A minibinder for a bacterial peptidoglycan-associated protein

The binder covers a patch of peptidoglycan-associated protein made of a helix, a neighboring strand and the loops beside them. The helix displays acidic side chains alongside proline, leucine and alanine, while the strand offers an arginine and exposed backbone.

Target sequence: MPTTASAVPARPPAPPSPPAAAARPAAAAPLTDAELFERKSLSELNAEHPLGDVFFDYDQNTLREDARRVLQQDAQWLSRWPKTMIRIDGHCDERGTPEYNLALGDRRAEAVREYLTSLGVRADRVQIRSLGKEAPFCQGSGESCWSQNRRGHFEITRK

Starting binder: QPLSPRAREAIRIIEFLAKRYKNDLEQLKRLANYILKSFAEAGMLDEYEHIYRRYKKLLEELRAQ

Predicted complex (target, then binder):
């Protein structure tokens, strides 16, 4: 009877190698702009400020030429994402009574809505709100601060 | 005593807002309460009462429409 004892010392087998790390799944194709938009929360979308603010001269609700150019770009964005709904917040600087600034803020927000409607944005997509002077962007006096508070500001309220 | 210039302006503003927000009474109420609060905080309580009365009458007229 052949024996192989000297040829095969009783050494325990090595433990099996751990399984190779699972291959990482192939990277998914890049998302389209529409897919990226659909994945954003409303809060994330508003944090990007995709709609440009517009600014007013003292005691005016007249849209300046620069404001009209910004609103043309805003209308293009709204045309690209036609299910969105927005609110326009009208703001004033600190000068004047609270009630006077509430009315001025309303007129500013309305002027913005009217211009957007003239550019083809459906009126039912656009709400307005006046904040008067109660929610300033800049707290302080002087034209460098007041000019920042005289604005129409956008909030996207539905995707 | 006749109403102060500020109170007369506030009433005119509330009449304007009532026309603007005739179909959104929740918004009208928020804006009117802001104006009333500003008079209360200024201690202008007689003016507050006049403005409140005008506002309530406008609101009644809108609800009757």
């Amino acid at each position: 009877m052949p024996t192989t004892a000297s040829a095969v010392p009783a050494r325990p087998p090595a433990p099996p190698s751990p399984p190779a790390a699972a291959a990482r799944p192939a990277a998914a194709a890049p998302l389209t702009d529409a897919e990226l938009f659909e994945r954003k929360s409303l809060s994330e979308l508003n944090a990007e400020h995709p709609l440009g603010d517009v600014f007013f001269d003292y005691d005016q609700n007249t849209l300046r030429e620069d404001a009209r150019r910004v609103l043309q770009q805003d209308a293009q964005w709204l045309s690209r994402w036609p299910k969105t709904m927005i609110r326009i917040d009208g703001h004033c600087d600190e000068r004047g009574t609270p009630e006077y600034n509430l009315a001025l803020g309303d007129r500013r927000a309305e002027a913005v809505r009217e211009y957007l409607t003239s550019l083809g944005v459906r009126a039912d997509r656009v709400q307005i709100r006046s904040l008067g002077k109660e929610a300033p962007f800049c707290q302080g006096s002087g034209e460098s601060c007041w000019s920042q508070n005289r604005r129409g500001h956008f909030e996207i309220t539905r995707k | 005593q006749p109403l102060s210039p500020r109170a007369r302006e506030a009433i005119r503003i509330i009449e304007f807002l009532a026309k603007r927000y005739k179909n959104d009474l929740e918004q009208l109420k928020r804006l009117a309460n802001y104006i009333l609060k500003s008079f209360a905080e200024a201690g202008m309580l007689d003016e507050y009462e006049h403005i409140y009365r005008r506002y309530k009458k406008l609101l009644e007229e809108l609800r009757a429409q």

All structures and binding outcomes here are computed, not measured. The binder has 65 residues, so every residue numbered higher belongs to the target. The binder's first helix presents R6, I13, F16, R20 and Y21, and its second presents L31, Y34, I35, S38 and F39. Each variant is made from the best design so far, the template, and compared with it.

Problem: If R20A were the only difference from the template, would binding remain the same?

Solution: No, predicted binding falls sharply. R20 forms salt bridges with target D106 and E110, and with alanine the binder has no reliable placement. Losing both the charge pairs and the long side chain's packing is the likely cause.

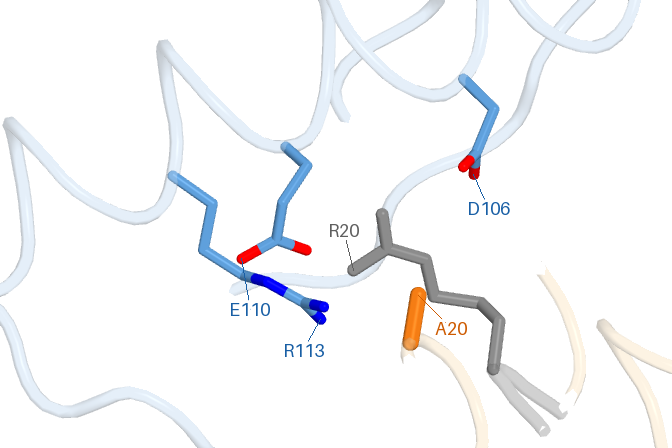
R20A beside target D106, E110 and R113, with the old side chain gray, the new one orange and target residues blue. Only one of the repeated predictions is pictured each time, with dashes for its possible hydrogen bonds; the text follows the consensus of the predictions, so the two can differ.

Problem: Does L31I gain or lose affinity?

Solution: It gains a great deal of predicted affinity and becomes the template. Both isomers rest against target L102, but binder A10 now meets E99 and R30 pairs with E134, while F16 leaves D106. Isoleucine's branching may seat the helices differently.

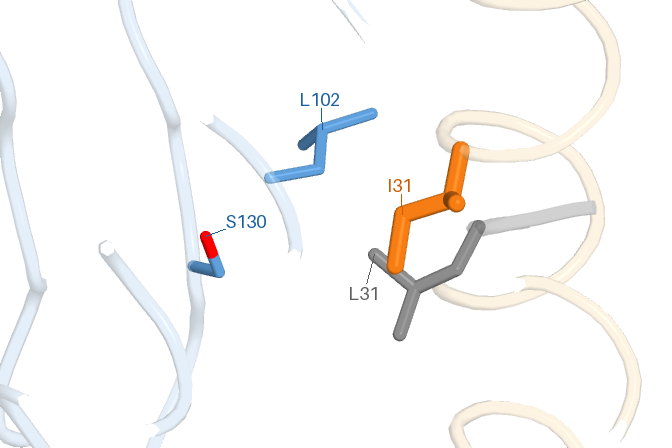
L31I beside target L102 and S130.

Problem: Would L17F/I35R/F39Y hurt the binder's grip?

Solution: Yes, the predicted grip weakens greatly. L17 lies against D106, I35 against E99 and L102, and F39 against E99, whereas the variant finds no convincing fit. Burying arginine beside L102 could be costly, though no substitution is tested alone.

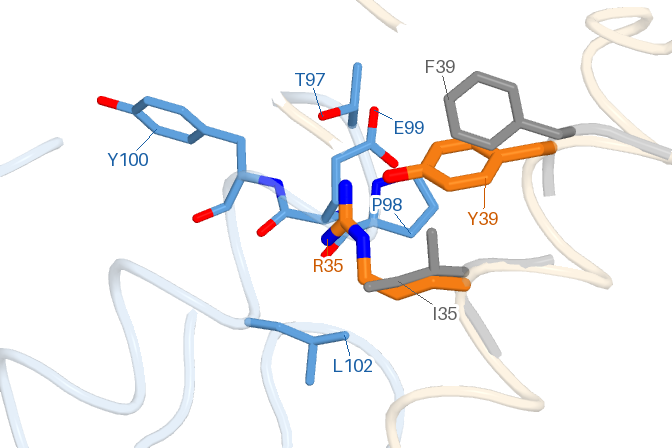
I35R/F39Y overlaid on the template's pose, near target P98, E99 and L102.

Problem: Would Y21F/Y34F/S38R leave binding unchanged?

Solution: No, computed binding drops steeply, and no dependable complex emerges. Y21F removes the hydroxyl that bonds to the S130 backbone, Y34F alters a ring touching P98, L102 and E134, and S38R may crowd P98. Any of these could contribute.

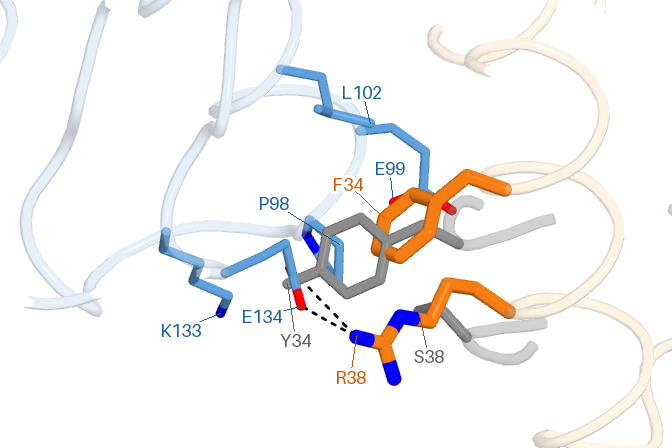
Y34F/S38R near target P98, L102 and E134.

Problem: Tell me whether A10R/I13W/S38I gains or loses affinity.

Solution: It loses heavily in the prediction, leaving its placement uncertain. A10 touches E99, I13 touches E99 and A103, and S38 touches P98. Every replacement is larger, which suggests too little room against the target helix.

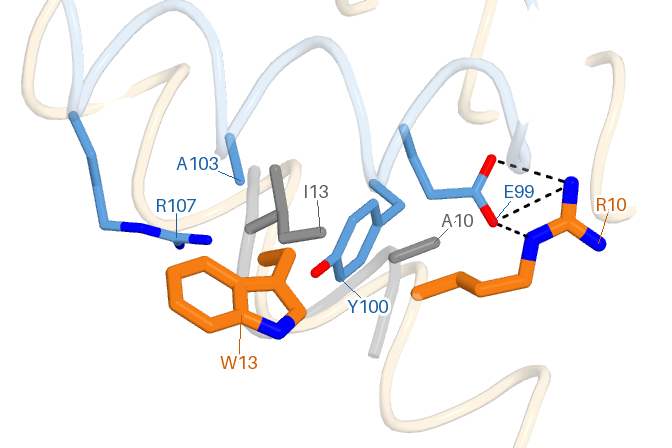
A10R/I13W near target E99, Y100 and A103.

Problem: Would A10S/I13Y/R30H weaken the binder's hold?

Solution: Yes, the modelled hold is far weaker. S10 only grazes E99, Y13 keeps A103 but not E99, and H30 loses arginine's links to E134 and the S130 backbone. Binder R6, I31 and I35 also lose packing, so the disturbance appears to spread.

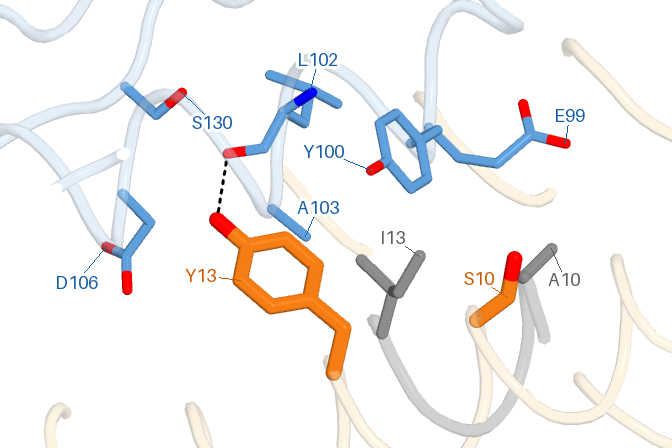
A10S/I13Y near target E99 and A103.

Problem: With Q27R as the only change, would binding stay the same?

Solution: No, it is predicted to decrease greatly. Q27 lies against target R129, and the variant has no trustworthy placement. Repulsion between the arginines is a plausible reason.

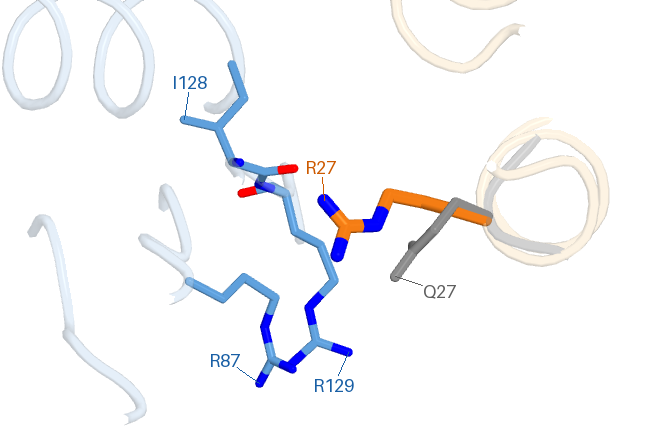
Q27R overlaid on the template's pose, near target R87, I128 and R129.

Problem: Does R6H/Y21E/S38W raise or lower affinity?

Solution: It lowers predicted affinity severely. R6's salt bridge to E99, Y21's bond to S130 and S38's contact with P98 all disappear. The binder shifts, and even the unchanged R20 loses its salt bridge to D106.

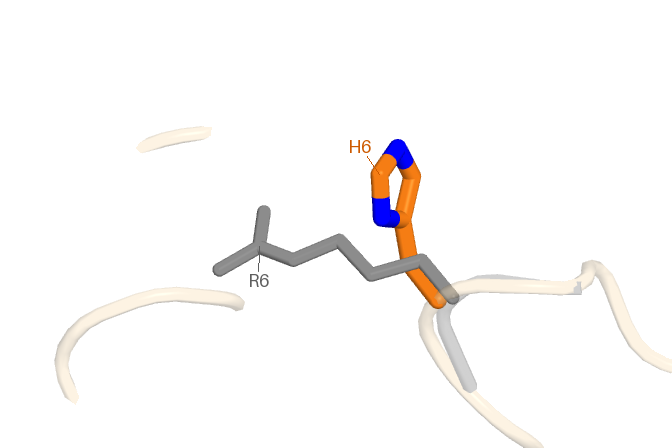
R6H with the old binder overlaid on the new pose, and no target residue near enough to draw.

Problem: Would R6H/R20W/R30N hurt the grip?

Solution: Yes, predicted binding is far weaker, with no credible bound arrangement. In the template, R6 pairs with E99, R20 with D106 and E110, and R30 with E134. Removing these positive charges together probably spoils the match to an acidic surface.

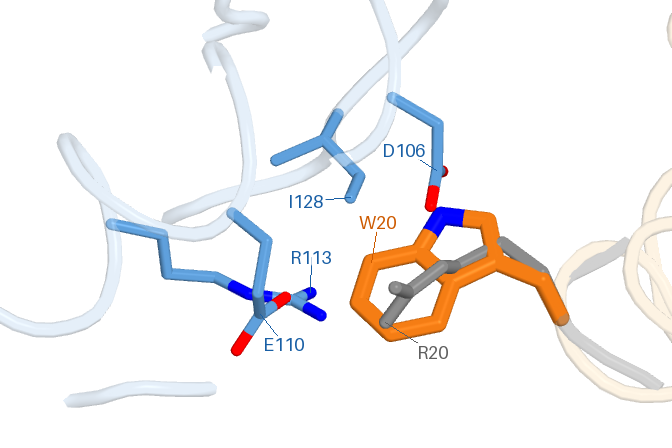
R20W overlaid on the template's pose, near target D106, E110, R113 and I128.

Problem: If Y21W were the only difference, would binding hold steady?

Solution: No, computed binding is much weaker. Tryptophan leans on R129 but gives up tyrosine's hydrogen bond to the S130 backbone. A larger ring apparently cannot make up for that bond.

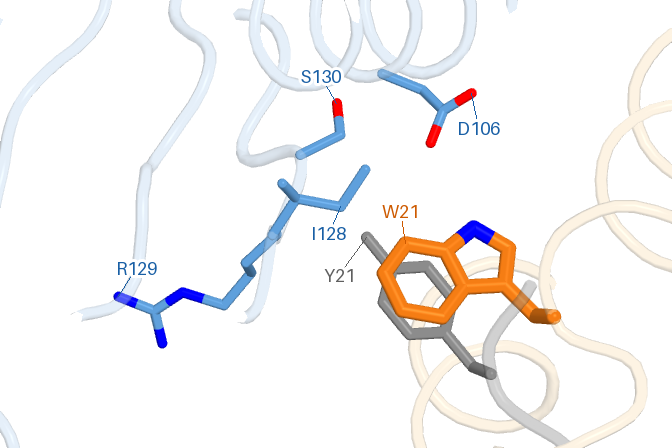
Y21W beside target D106, I128, R129 and S130.

Problem: Tell me whether R8E/Q27N/I31M gains or loses affinity.

Solution: It gains predicted affinity, and all three substitutions join the template. Position 8 makes no lasting contact before or after, N27 stays against R129, and M31 stays against L102. Binder F16 and Y21 now press on D106, while R20 leaves I128. Flexible methionine may let the first helix settle differently, but this variant cannot apportion the credit.

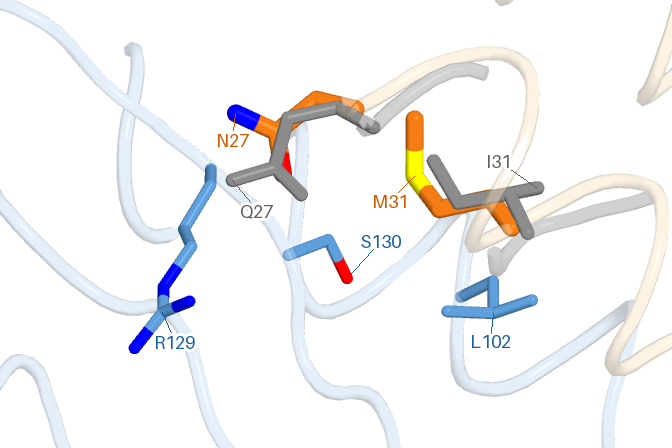
Q27N/I31M near target L102, R129 and S130.

Problem: Would R20K/N27E/M31V loosen the binder's hold?

Solution: Yes, modelled binding weakens. K20 keeps both salt bridges, E27 forms one with R129, and V31 still touches L102. However, K20 loses arginine's packing against E110, and F16 and Y21 lose theirs against D106. An added charge pair does not seem to offset the poorer fit.

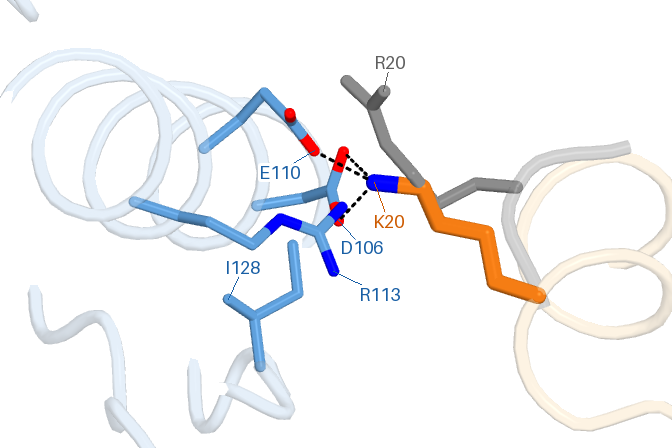
R20K beside target D106, E110 and R113.

Problem: Would A10E/F16H/S38F leave binding as it is?

Solution: No, predicted binding falls steeply, and the binder cannot be placed with confidence. A10 sits against E99, where glutamate could be repelled, and S38 against P98, where phenylalanine may not fit. F16H also changes the ring that meets D106.

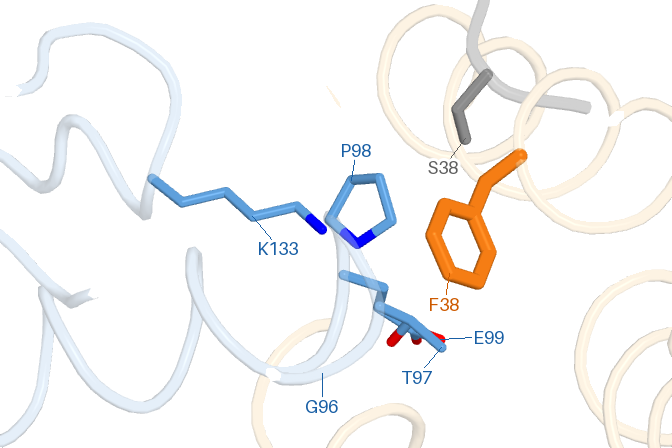
S38F near target T97, P98, E99 and K133.

Problem: Does R20F/Y21H/Y34T gain or lose affinity?

Solution: It loses predicted affinity. F20 gives up the salt bridges to D106 and E110 and rests on R107, H21 keeps a hydrogen bond to D106, and T34 retains only L102. The missing charge pairs are a likely cost, perhaps softened by the new packing.

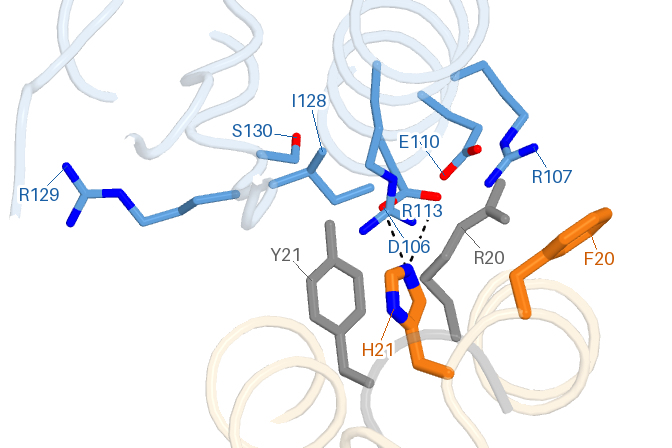
R20F/Y21H near target D106, R107, E110 and I128.

Problem: Would Y34A hurt the grip?

Solution: No, binding is expected to stay about level, and the template keeps Y34. Tyrosine covers P98, L102 and E134, whereas alanine just brushes L102. Those contacts look important but apparently contribute little.

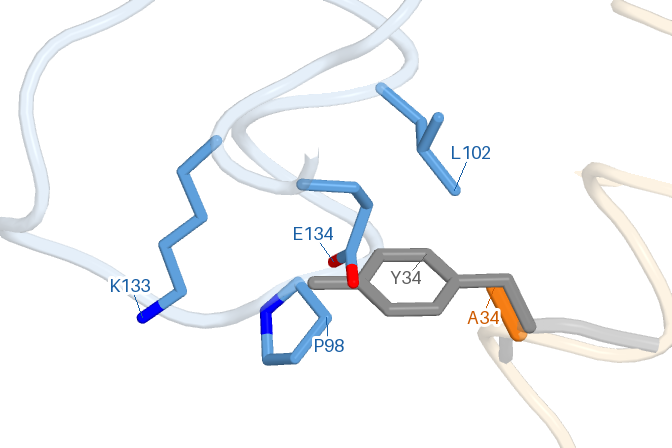
Y34A near target P98, L102 and E134.

Problem: With R6Q/F16N/R30Y, would binding remain the same?

Solution: No, computed binding decreases greatly. Q6 holds E99 by a hydrogen bond instead of a salt bridge, and N16 scarcely reaches D106. Y30 lies against L131, without arginine's bonds to E134 and the S130 backbone. Neutral contacts seem a poor exchange for those lost.

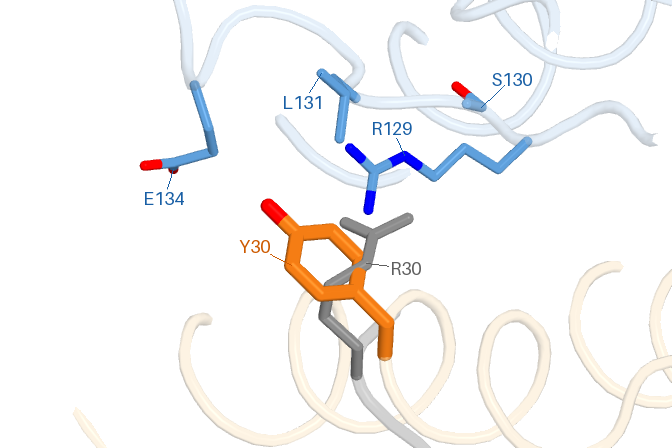
R30Y near target R129, S130, L131 and E134.

Problem: Tell me whether R6E/F16A/Y34R gains or loses affinity.

Solution: Neither; predicted affinity is roughly unchanged, and the template stands. E6 and A16 let go of the target, but R34 keeps tyrosine's packing and adds a salt bridge to E134, while S38 bonds to E99. Either the gains balance the losses, or R6 and F16 matter little.

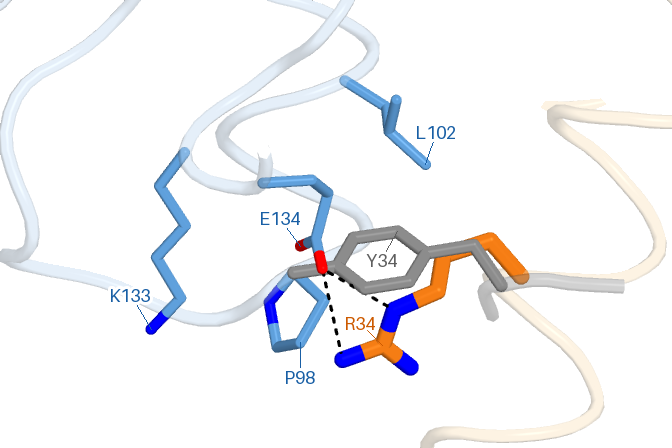
Y34R beside target P98, L102, K133 and E134.

Problem: Would M31I weaken the binder's hold?

Solution: Yes, predicted binding is weaker. Isoleucine still meets L102, but F16 and Y21 lose their packing against D106 and R20 returns to I128. This reverses the changes seen with R8E/Q27N/I31M, suggesting that methionine helps by positioning the first helix.

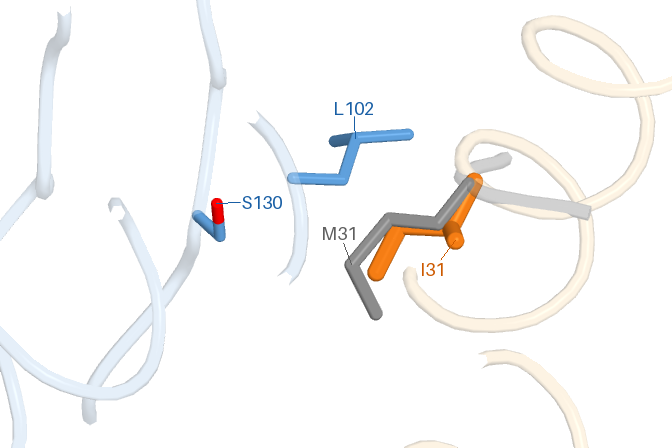
M31I beside target L102 and S130.

Problem: Would I13E/R30Y/M31T leave binding unchanged?

Solution: No, modelled binding drops sharply, with no convincing complex. I13E puts an acid where isoleucine meets E99 and A103, R30Y removes the charge that pairs with E134, and M31T offers L102 a short polar partner. Each is a plausible penalty.

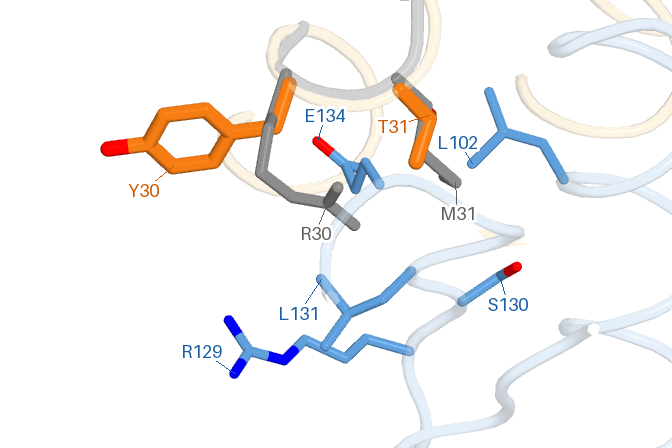
R30Y/M31T overlaid on the template's pose, near target L102, S130 and E134.

The best design overall is R8E/Q27N/L31M relative to the start. It is predicted to bind far better, with a confidently modelled interface.

Final binder: QPLSPRAEEAIRIIEFLAKRYKNDLENLKRMANYILKSFAEAGMLDEYEHIYRRYKKLLEELRAQ

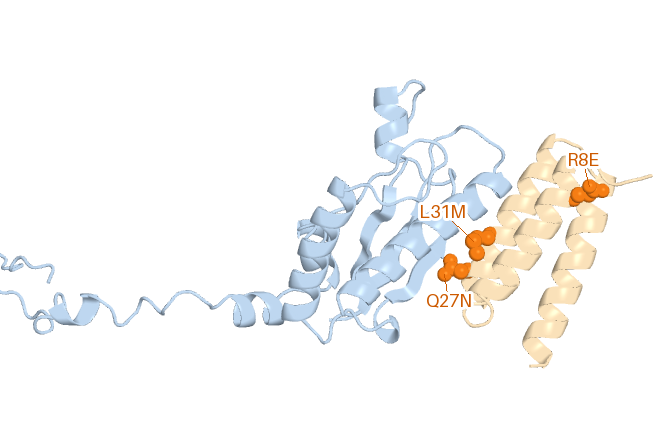
The whole final complex, with the target pale blue, the binder pale orange and the R8E/Q27N/L31M side chains as orange spheres.

The predictions favor positive charges around a close-fitting hydrophobic center. Binder R20 pairs with target D106 and E110, and R30 with E134, although position 30 is never varied alone. Against L102, position 31 does best with methionine, followed by isoleucine. Position 21 suits a hydrogen-bonding tyrosine, and position 27 a neutral amide beside R129. Position 34 tolerates alanine, and positions 6 and 16 can change, at least alongside R34.

The predictions disfavor alanine at 20, tryptophan at 21 and arginine at 27. Less directly, the combined substitutions argue for keeping 10 and 38 small, keeping isoleucine at 13 and 35, and avoiding acids at 10 and 13, which face target E99.